# Fitting a minibinder to acyl-CoA thioesterase 7

The surface to be covered on acyl-CoA thioesterase 7, from Clupeocephala, is a helix lying beside a β-strand. The helix presents nonpolar side chains bordered by charged ones, while the strand offers backbone groups for hydrogen bonding.

Target sequence: QAPSSLRLLLSPLSLRLHRVTMKLMDEVAGIVAARHCKTNIVTASVDAINFHRKIKKGCVITVSGRMTFTSNKSIEIEVFVDADPLVEAEKGKYRAVTAFFTYISLDKENKPLLVPPLKVSEEEQKRFEEGKARYLQNKAKRLADKECQQ

Starting binder, 85 residues: MAEELVLAALRKALEKAGKDKAMIFETPMGPMFAYIEGDILNLVVPLDEEAFRELKKELKKLKPNREMPLSEVEKILKKFIKRFR

Predicted complex (target, then binder):
């Protein structure tokens, strides 16, 4: 008899559920980015992926996205997935996945365009500064990696 | 491919929707439910095949691409979730 844990590791359902969830997150984030930029956009990176809890079979998920930060040529979208296990009402809704998606705005020749600046209210300032920190950290890591490869 | 058609339909519908509004989209994979609350876009997807069919039955009773207030969204979600509790 094959161990149950081995079957779970090789289960096509687990792989499909993960892939579908990530695809939905990218689609939601892309829509948010496209509504802001009003151009073609392309996914540049996915960062700070946290899998807080497993998504159980039979849940209803809500995939949510909002802008957090813009640079001159990029836009960052916070994406989160909440799951509601319909059968087990007492356990309730929970946050399953969070991540940050970064998109680049492109012209008709696929060259980067300037992104309209995010207008940030006082309530949103902390979220914006955290996004700026992530942006600068990633930029610094790319520069350090290039110097190491030289 | 089918994913590109779904994305295009979602973008078209949500670009026309105002903040704090919801829409039901007809897509090749069936009706889909999305809404904007404040600065957050939210897409609701049942992962269970039976639940997905039941949600689609409720959504087919409503006009596609019709904007609705968030209070109506709450009623739809509560009614749907209550049927499985």
């Amino acid at each position: 008899q094959a161990p149950s844990s081995l079957r779970l590791l090789l289960s096509p359902l687990s792989l499909r559920l993960h892939r579908v969830t990530m695809k939905l997150m990218d689609e939601v984030a892309g829509i948010v980015a496209a509504r802001h930029c009003k151009t073609n956009i392309v996914t540049a990176s996915v960062d700070a992926i946290n899998f807080h809890r497993k998504i159980k079979k039979g849940c209803v998920i809500t995939v949510s996205g909002r802008m957090t930060f813009t640079s001159n040529k990029s836009i960052e979208i916070e994406v989160f997935v909440d799951a509601d296990p319909l059968v087990e009402a007492e356990k309730g809704k929970y946050r399953a996945v969070t991540a940050f998606f970064t998109y680049i705005s492109l012209d008709k020749e696929n060259k980067p365009l300037l992104v309209p600046p995010l207008k940030v209210s006082e309530e949103e300032q902390k979220r914006f500064e955290e996004g700026k920190a992530r942006y600068l950290q990633n930029k610094a890591k790319r520069l350090a990696d290039k110097e190491c490869q030289q | 491919m089918a994913e590109e058609l779904v994305l295009a339909a979602l973008r078209k519908a949500l670009e026309k929707a105002g903040k704090d509004k919801a829409m039901i989209f007809e897509t090749p994979m069936g009706p889909m439910f999305a809404y904007i609350e404040g600065d957050i876009l939210n897409l609701v997807v049942p992962l269970d095949e039976e639940a997905f069919r039941e949600l689609k039955k409720e959504l087919k009773k409503l006009k596609p691409n019709r904007e609705m207030p968030l209070s109506e969204v709450e009623k739809i979600l509560k009614k749907f979730i209550k049927r499985f509790r």

The binder's third strand pairs with the target's strand: Leu41, Leu43, Val45 and the loop residue Leu47 form backbone hydrogen bonds to target Gly65, Val63, Ile61 and Cys59, respectively. The binder's first helix rests against target Ile31.

Every structure and effect described here is computed rather than measured. Each mutant carries edits to the binder and is compared with the baseline, the best design so far. Its edits are carried forward only if it improves on that baseline.

## Leu7 to Ile, Leu10 to Phe, Leu43 to Tyr

This mutant's predicted binding is worse than the baseline's. The binder shifts, and its positions 7 and 10 leave target Ile31. Tyr43 keeps its backbone bond and now reaches that residue, so its ring may displace the first helix, although the helix edits could also be responsible.

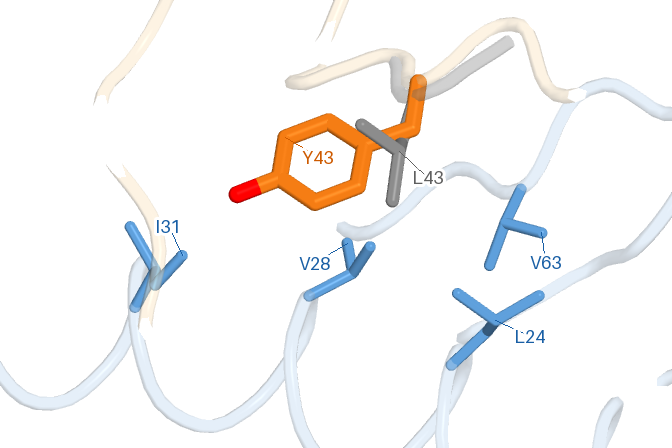
Leu43 to Tyr, with the old side chain gray, the new one orange, and target Leu24, Val28, Ile31 and Val63 blue. Each close-up shows one of several predicted models, with close polar atoms joined by dashes; only those that persist from model to model count as bonds in the text.

## Val6 to Leu, Leu47 to Phe, Asp48 to Ser

Modelled affinity is lower. Phe47 retains the leucine's contacts and adds target Ile55, Ser48 still lies against target Gly58, and Leu6 has no lasting partner. These contacts do not explain the decline.

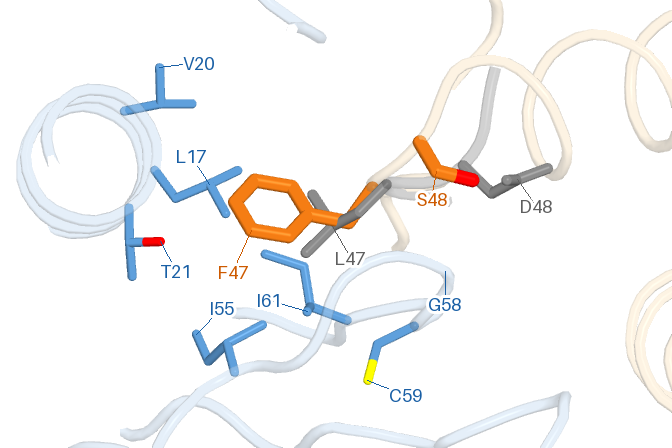
Leu47 to Phe and Asp48 to Ser, with target Leu17, Ile55, Gly58 and Ile61.

## Val45 to Pro

Proline here is predicted to make a far poorer binder. Val45 touches target Leu24 and pairs with the backbone of target Ile61, whereas the mutant cannot be placed reliably. Proline lacks an amide hydrogen and restricts the backbone, so it probably breaks the strand pairing.

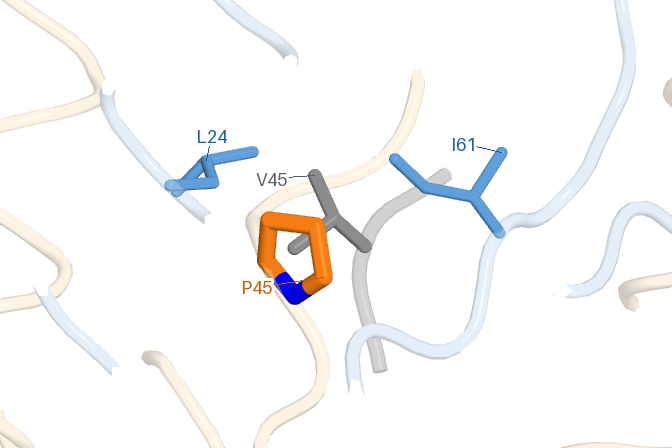
Val45 to Pro, laid onto the baseline's pose, with target Leu24 and Ile61.

## Leu14 to Asp, Glu15 to Ala, Ile40 to Gln

Swap these in and the binder ends up weaker in the prediction. Gln40 keeps the isoleucine's partners and position 15 stays out of contact, but Asp14 loses target Ile31 as the pose moves. A carboxylate plausibly suits that nonpolar spot less well than leucine.

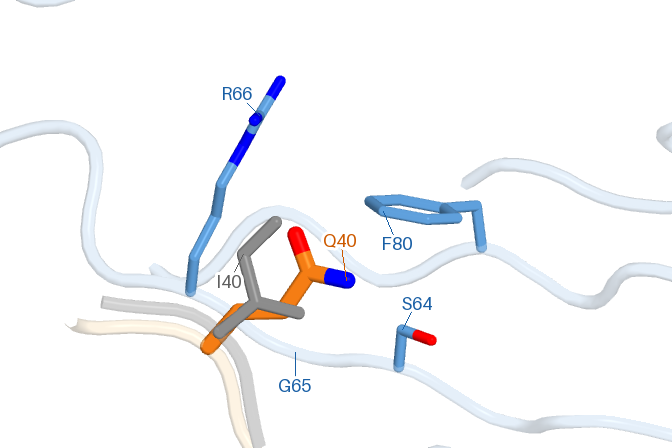
Ile40 to Gln, with target Ser64, Arg66 and Phe80.

## Arg85 to Gln

This edit leaves the computed stability of the complex about unchanged. Arg85 has no regular partner, and Gln85 only grazes target Leu86 and Ala89. The binder repositions and its Arg11 gains a salt bridge to target Glu27, without net benefit.

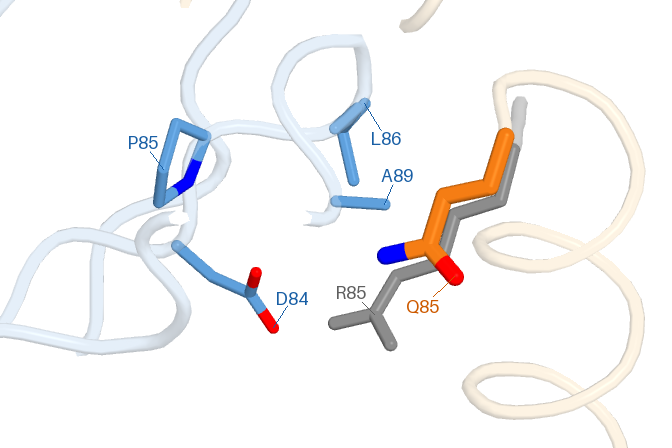
Arg85 to Gln, with target Leu86 and Ala89.

## Lys16 to Glu, Ala17 to Asp, Asn42 to Tyr

Set against the baseline, predicted binding is worse. Tyr42 touches target Ser64 but lacks the asparagine's hydrogen bond to it, and in the altered pose binder Asp39 loses its salt bridge to target Arg127. The ring may be too bulky, though the new acids, neither in steady contact, could act indirectly.

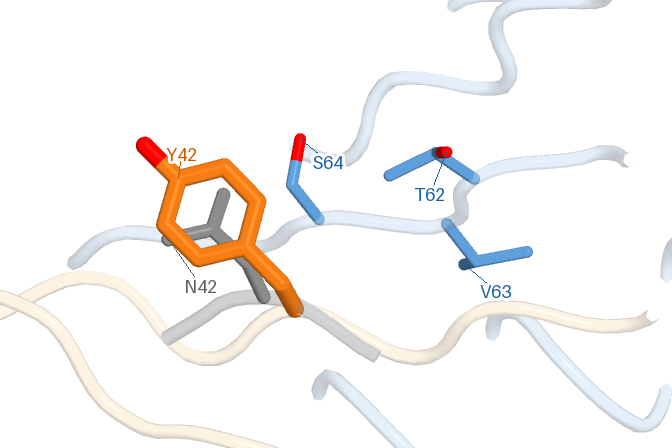
Asn42 to Tyr, with target Thr62, Val63 and Ser64.

## Leu14 to Asp, Asp48 to Tyr, Ala51 to Pro

Expected affinity is lower. Tyr48 trades target Gly58 for Leu17, Lys56 and Lys57, Pro51 makes no lasting contact, and binder Leu47 loses its backbone bond to target Cys59. Asp14 again gives up target Ile31, which adds to the suspicion against it without isolating it.

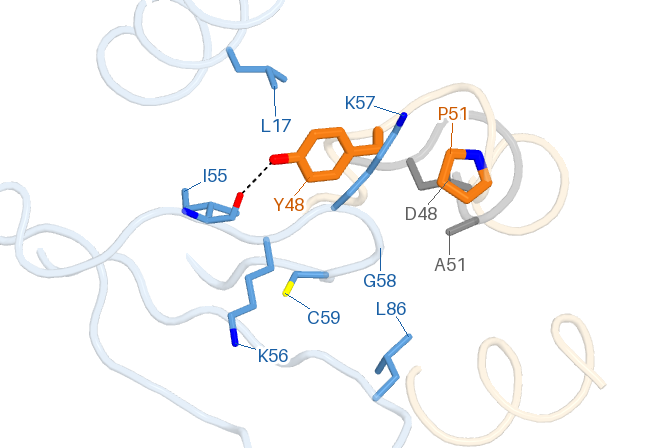
Asp48 to Tyr and Ala51 to Pro, with target Leu17, Lys56, Lys57 and Leu86.

## Val6 to Ala, Ile36 to Ser, Asp48 to Asn

This mutant is predicted to bind on par with the baseline. Ser36 gains a hydrogen bond to target Arg35 and Asn48 one to the backbone of target Gly58, while Ala6 sits clear. Such bonds may do little more than replace bonds to water.

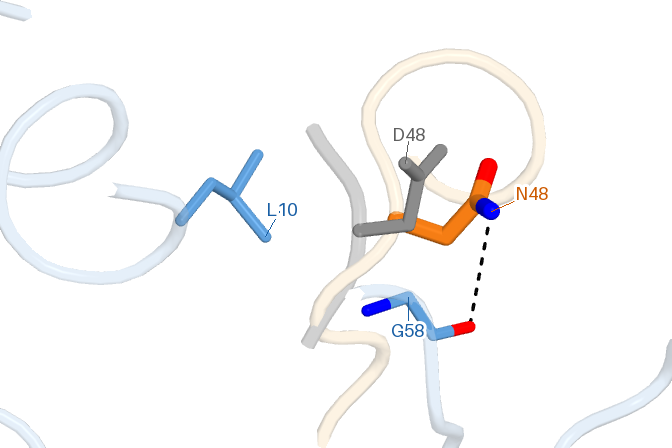
Asp48 to Asn, with target Leu10 and Gly58.

## Glu3 to Lys, Phe80 to Leu, Phe84 to Trp

With these swaps, modelled binding is much like the baseline's. Position 3 still touches target Lys23 but loses its salt bridge, Leu80 is out of contact, and Trp84 picks up target Leu86. Either the bridge is worth little or the new packing offsets its loss.

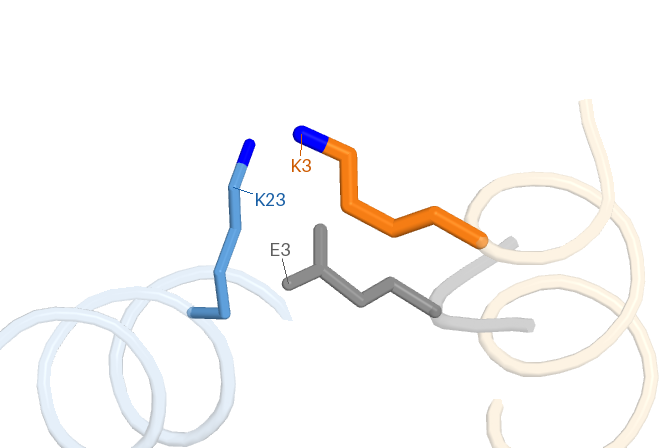
Glu3 to Lys beside target Lys23, with the old binder laid onto the new pose.

## Glu15 to Ser, Asn42 to Leu, Leu47 to Phe

These edits are predicted to destabilize the complex greatly. No dependable pose emerges, so the new contacts are unknown. Leu42 cannot reproduce the asparagine's side-chain bond to target Ser64, and Phe47 has already appeared in a poorer mutant, so either may contribute.

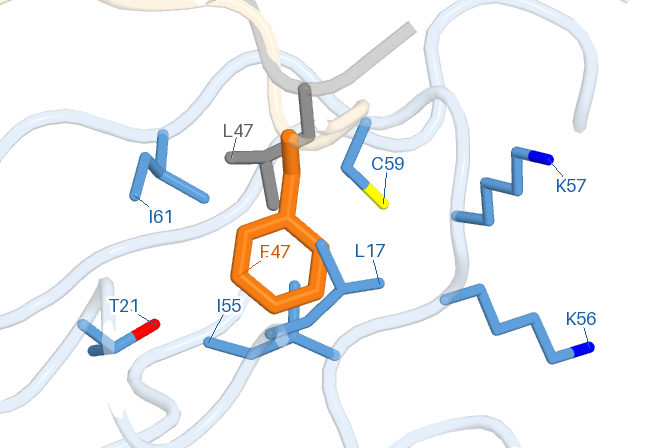
Leu47 to Phe, with target Leu17, Ile55, Cys59 and Ile61.

## Leu10 to Ile, Phe80 to Leu, Phe84 to Leu

Computed binding is about equivalent to the baseline's. As the binder shifts, its position 10 leaves target Ile31 and only brushes Leu24. Binder Leu84 meets target Leu86 while Leu80 has no partner, and the gains and losses appear to cancel.

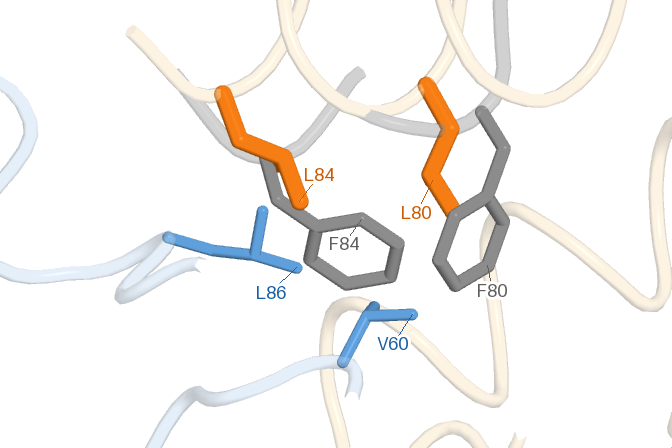
Phe84 to Leu and Phe80 to Leu, with target Val60 and Leu86.

## Leu14 to Met, Met32 to Ile, Leu41 to Val

Predicted affinity is higher, and this mutant becomes the baseline. Val41 keeps the leucine's backbone bond and its packing against target Val28, Ile31 and Val32. Met14 holds target Ile31 and adds a backbone hydrogen bond to target Arg35, while Ile32 skims target Leu24.

The pose adjusts, giving binder Arg11 a salt bridge to target Glu27. That bridge also forms in mutants with unchanged outcomes, so it is unlikely to be the whole explanation. A compact valine and a flexible methionine may let strand and helix settle together, but no single edit can take the credit.

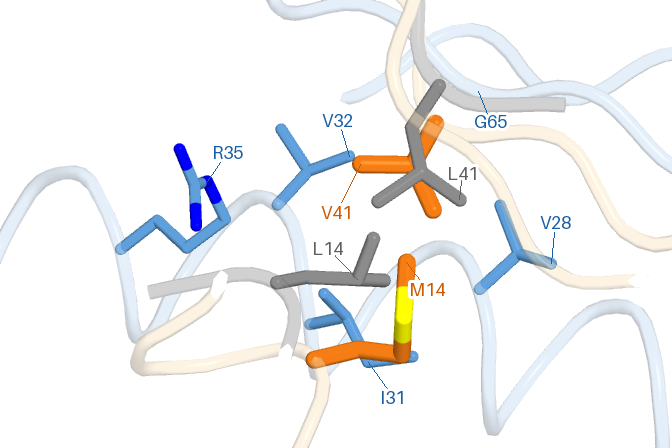
Leu41 to Val and Leu14 to Met, with target Val28, Ile31, Val32 and Arg35.

## Arg83 to Asp

Aspartate here is predicted to make a better binder, and it joins the baseline. Arg83 lies near the likewise positive target Lys93. Asp83 instead rests against that lysine, hydrogen-bonds to its backbone, and uses its own backbone to bond to target Asp84. Relief of repulsion and the new bonds probably outweigh the cost of bringing two aspartates close together.

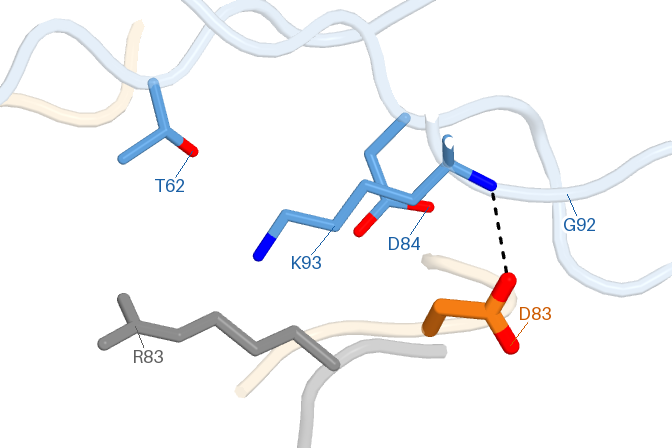
Arg83 to Asp, with target Asp84, Gly92 and Lys93.

## Arg11 to Leu, Leu43 to His, Phe52 to Ile

Swap these in and predicted binding ends up far weaker. Leu11 cannot form the salt bridge to target Glu27, and Ile52 loses the ring's contacts with target Gly58, Cys59, Val60 and Leu86. His43 keeps its backbone bond but sets a polar ring against target Val28. Any of these could be costly.

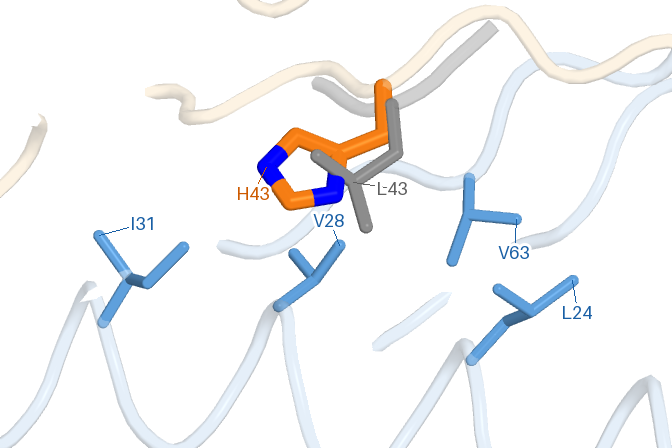
Leu43 to His, with target Leu24, Val28, Ile31 and Val63.

## Val41 to Gln

This edit strongly destabilizes the modelled complex. Gln41 keeps the backbone bond to target Gly65 and gains a hydrogen bond to Arg35, but loses Ile31. The binder moves, and its Met14 and Ala17 lose their backbone bonds to target Arg35. Placing an amide in a nonpolar patch probably costs more than the new bond repays.

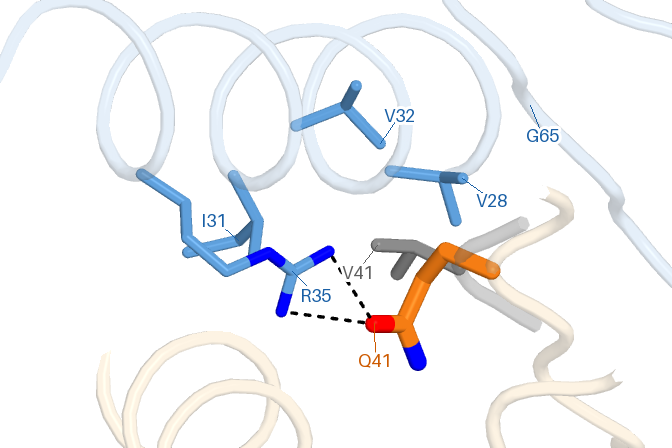
Val41 to Gln, with target Val28, Ile31, Val32 and Arg35.

## Lys12 to Arg, Asp39 to Asn, Asp83 to Lys

Against the baseline, computed binding is far worse. Asn39 replaces a like-charge approach to target Glu124 with a hydrogen bond, and position 12 remains out of contact. Lys83, however, loses the links to target Asp84 and Lys93. Restoring a positive charge there is the likeliest cause, given the earlier single edit.

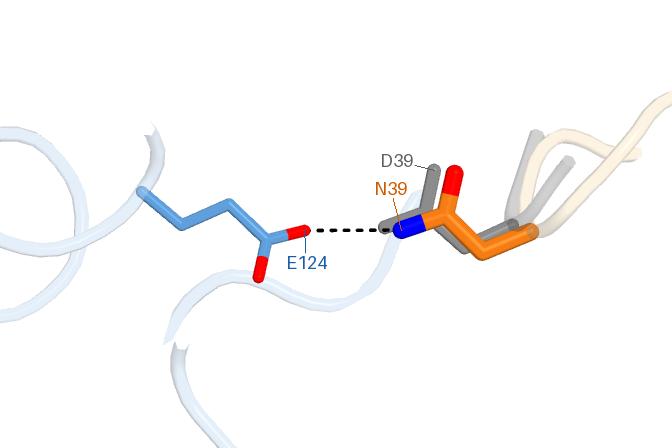
Asp39 to Asn, with target Glu124.

## Ala9 to Ile, Lys12 to Arg, Ile36 to Met

Expected affinity is far lower. Met36 lies against target Arg35 as isoleucine does, and neither helix position has a steady partner before or after. Elsewhere, binder Met29 and Leu47 lose target Val20, but the edited residues' own contacts do not explain so large a drop.

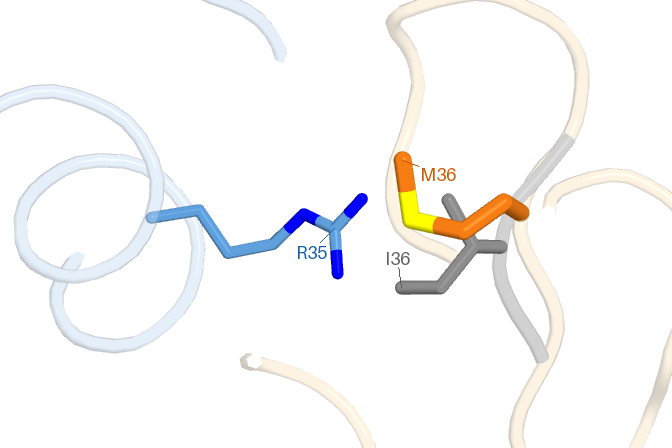
Ile36 to Met, with target Arg35.

## Asn42 to Thr, Leu47 to Tyr, Lys82 to Phe

This mutant is predicted to be a poorer binder. Thr42 preserves the hydrogen bond to target Ser64, and Tyr47 exchanges target Val20 for Ile55, Cys59 and Ile61. Phe82 forfeits the lysine's bonds to the backbone of target Pro85, Val87 and Ala89. Its ring cannot donate hydrogen bonds, which may account for part of the decline.

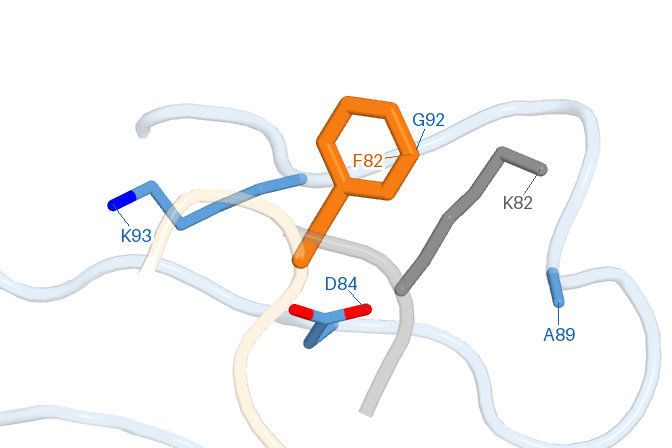
Lys82 to Phe near target Asp84, Ala89, Gly92 and Lys93, with the old binder laid onto the new pose.

## The resulting design

The best design carries Leu14 to Met, Met32 to Ile, Leu41 to Val and Arg83 to Asp. It is predicted to bind far better than the starting binder, with a confidently modelled interface.

Final sequence: MAEELVLAALRKAMEKAGKDKAMIFETPMGPIFAYIEGDIVNLVVPLDEEAFRELKKELKKLKPNREMPLSEVEKILKKFIKDFR

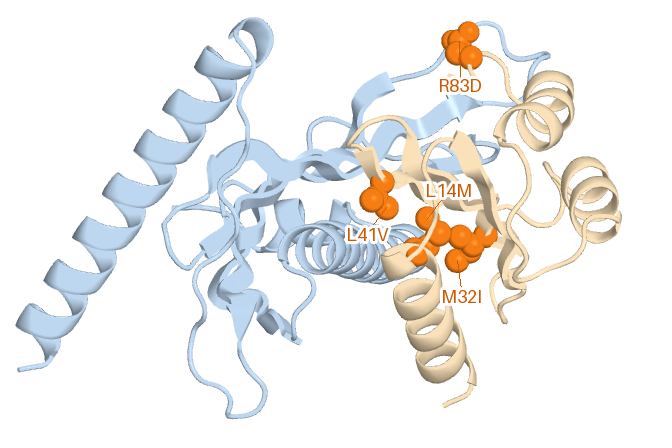
The whole final complex, with the target pale blue, the binder pale orange, and side chains that differ from the start as orange spheres.

## What this target wants from a binder

The predictions favor a binder strand paired with the target's through positions 41, 43 and 45, with aliphatic side chains facing target Leu24, Val28, Ile31 and Val32. The clearest things to avoid, each shown by a single edit, are proline at 45 and polar glutamine at 41. Combined edits more tentatively favor asparagine at 42, leucine over rings at 43 and 47, and phenylalanine at 52.

On the binder's first helix, the predictions lean toward a nonpolar residue rather than aspartate at 14, against target Ile31, and toward arginine at 11, opposite target Glu27. Near the binder's end, they favor aspartate over a positive charge at 83, beside target Lys93, and less certainly lysine at 82 to bond with the backbone of the target's loop. Extra bulk or an added hydrogen bond is no assurance of better predicted binding.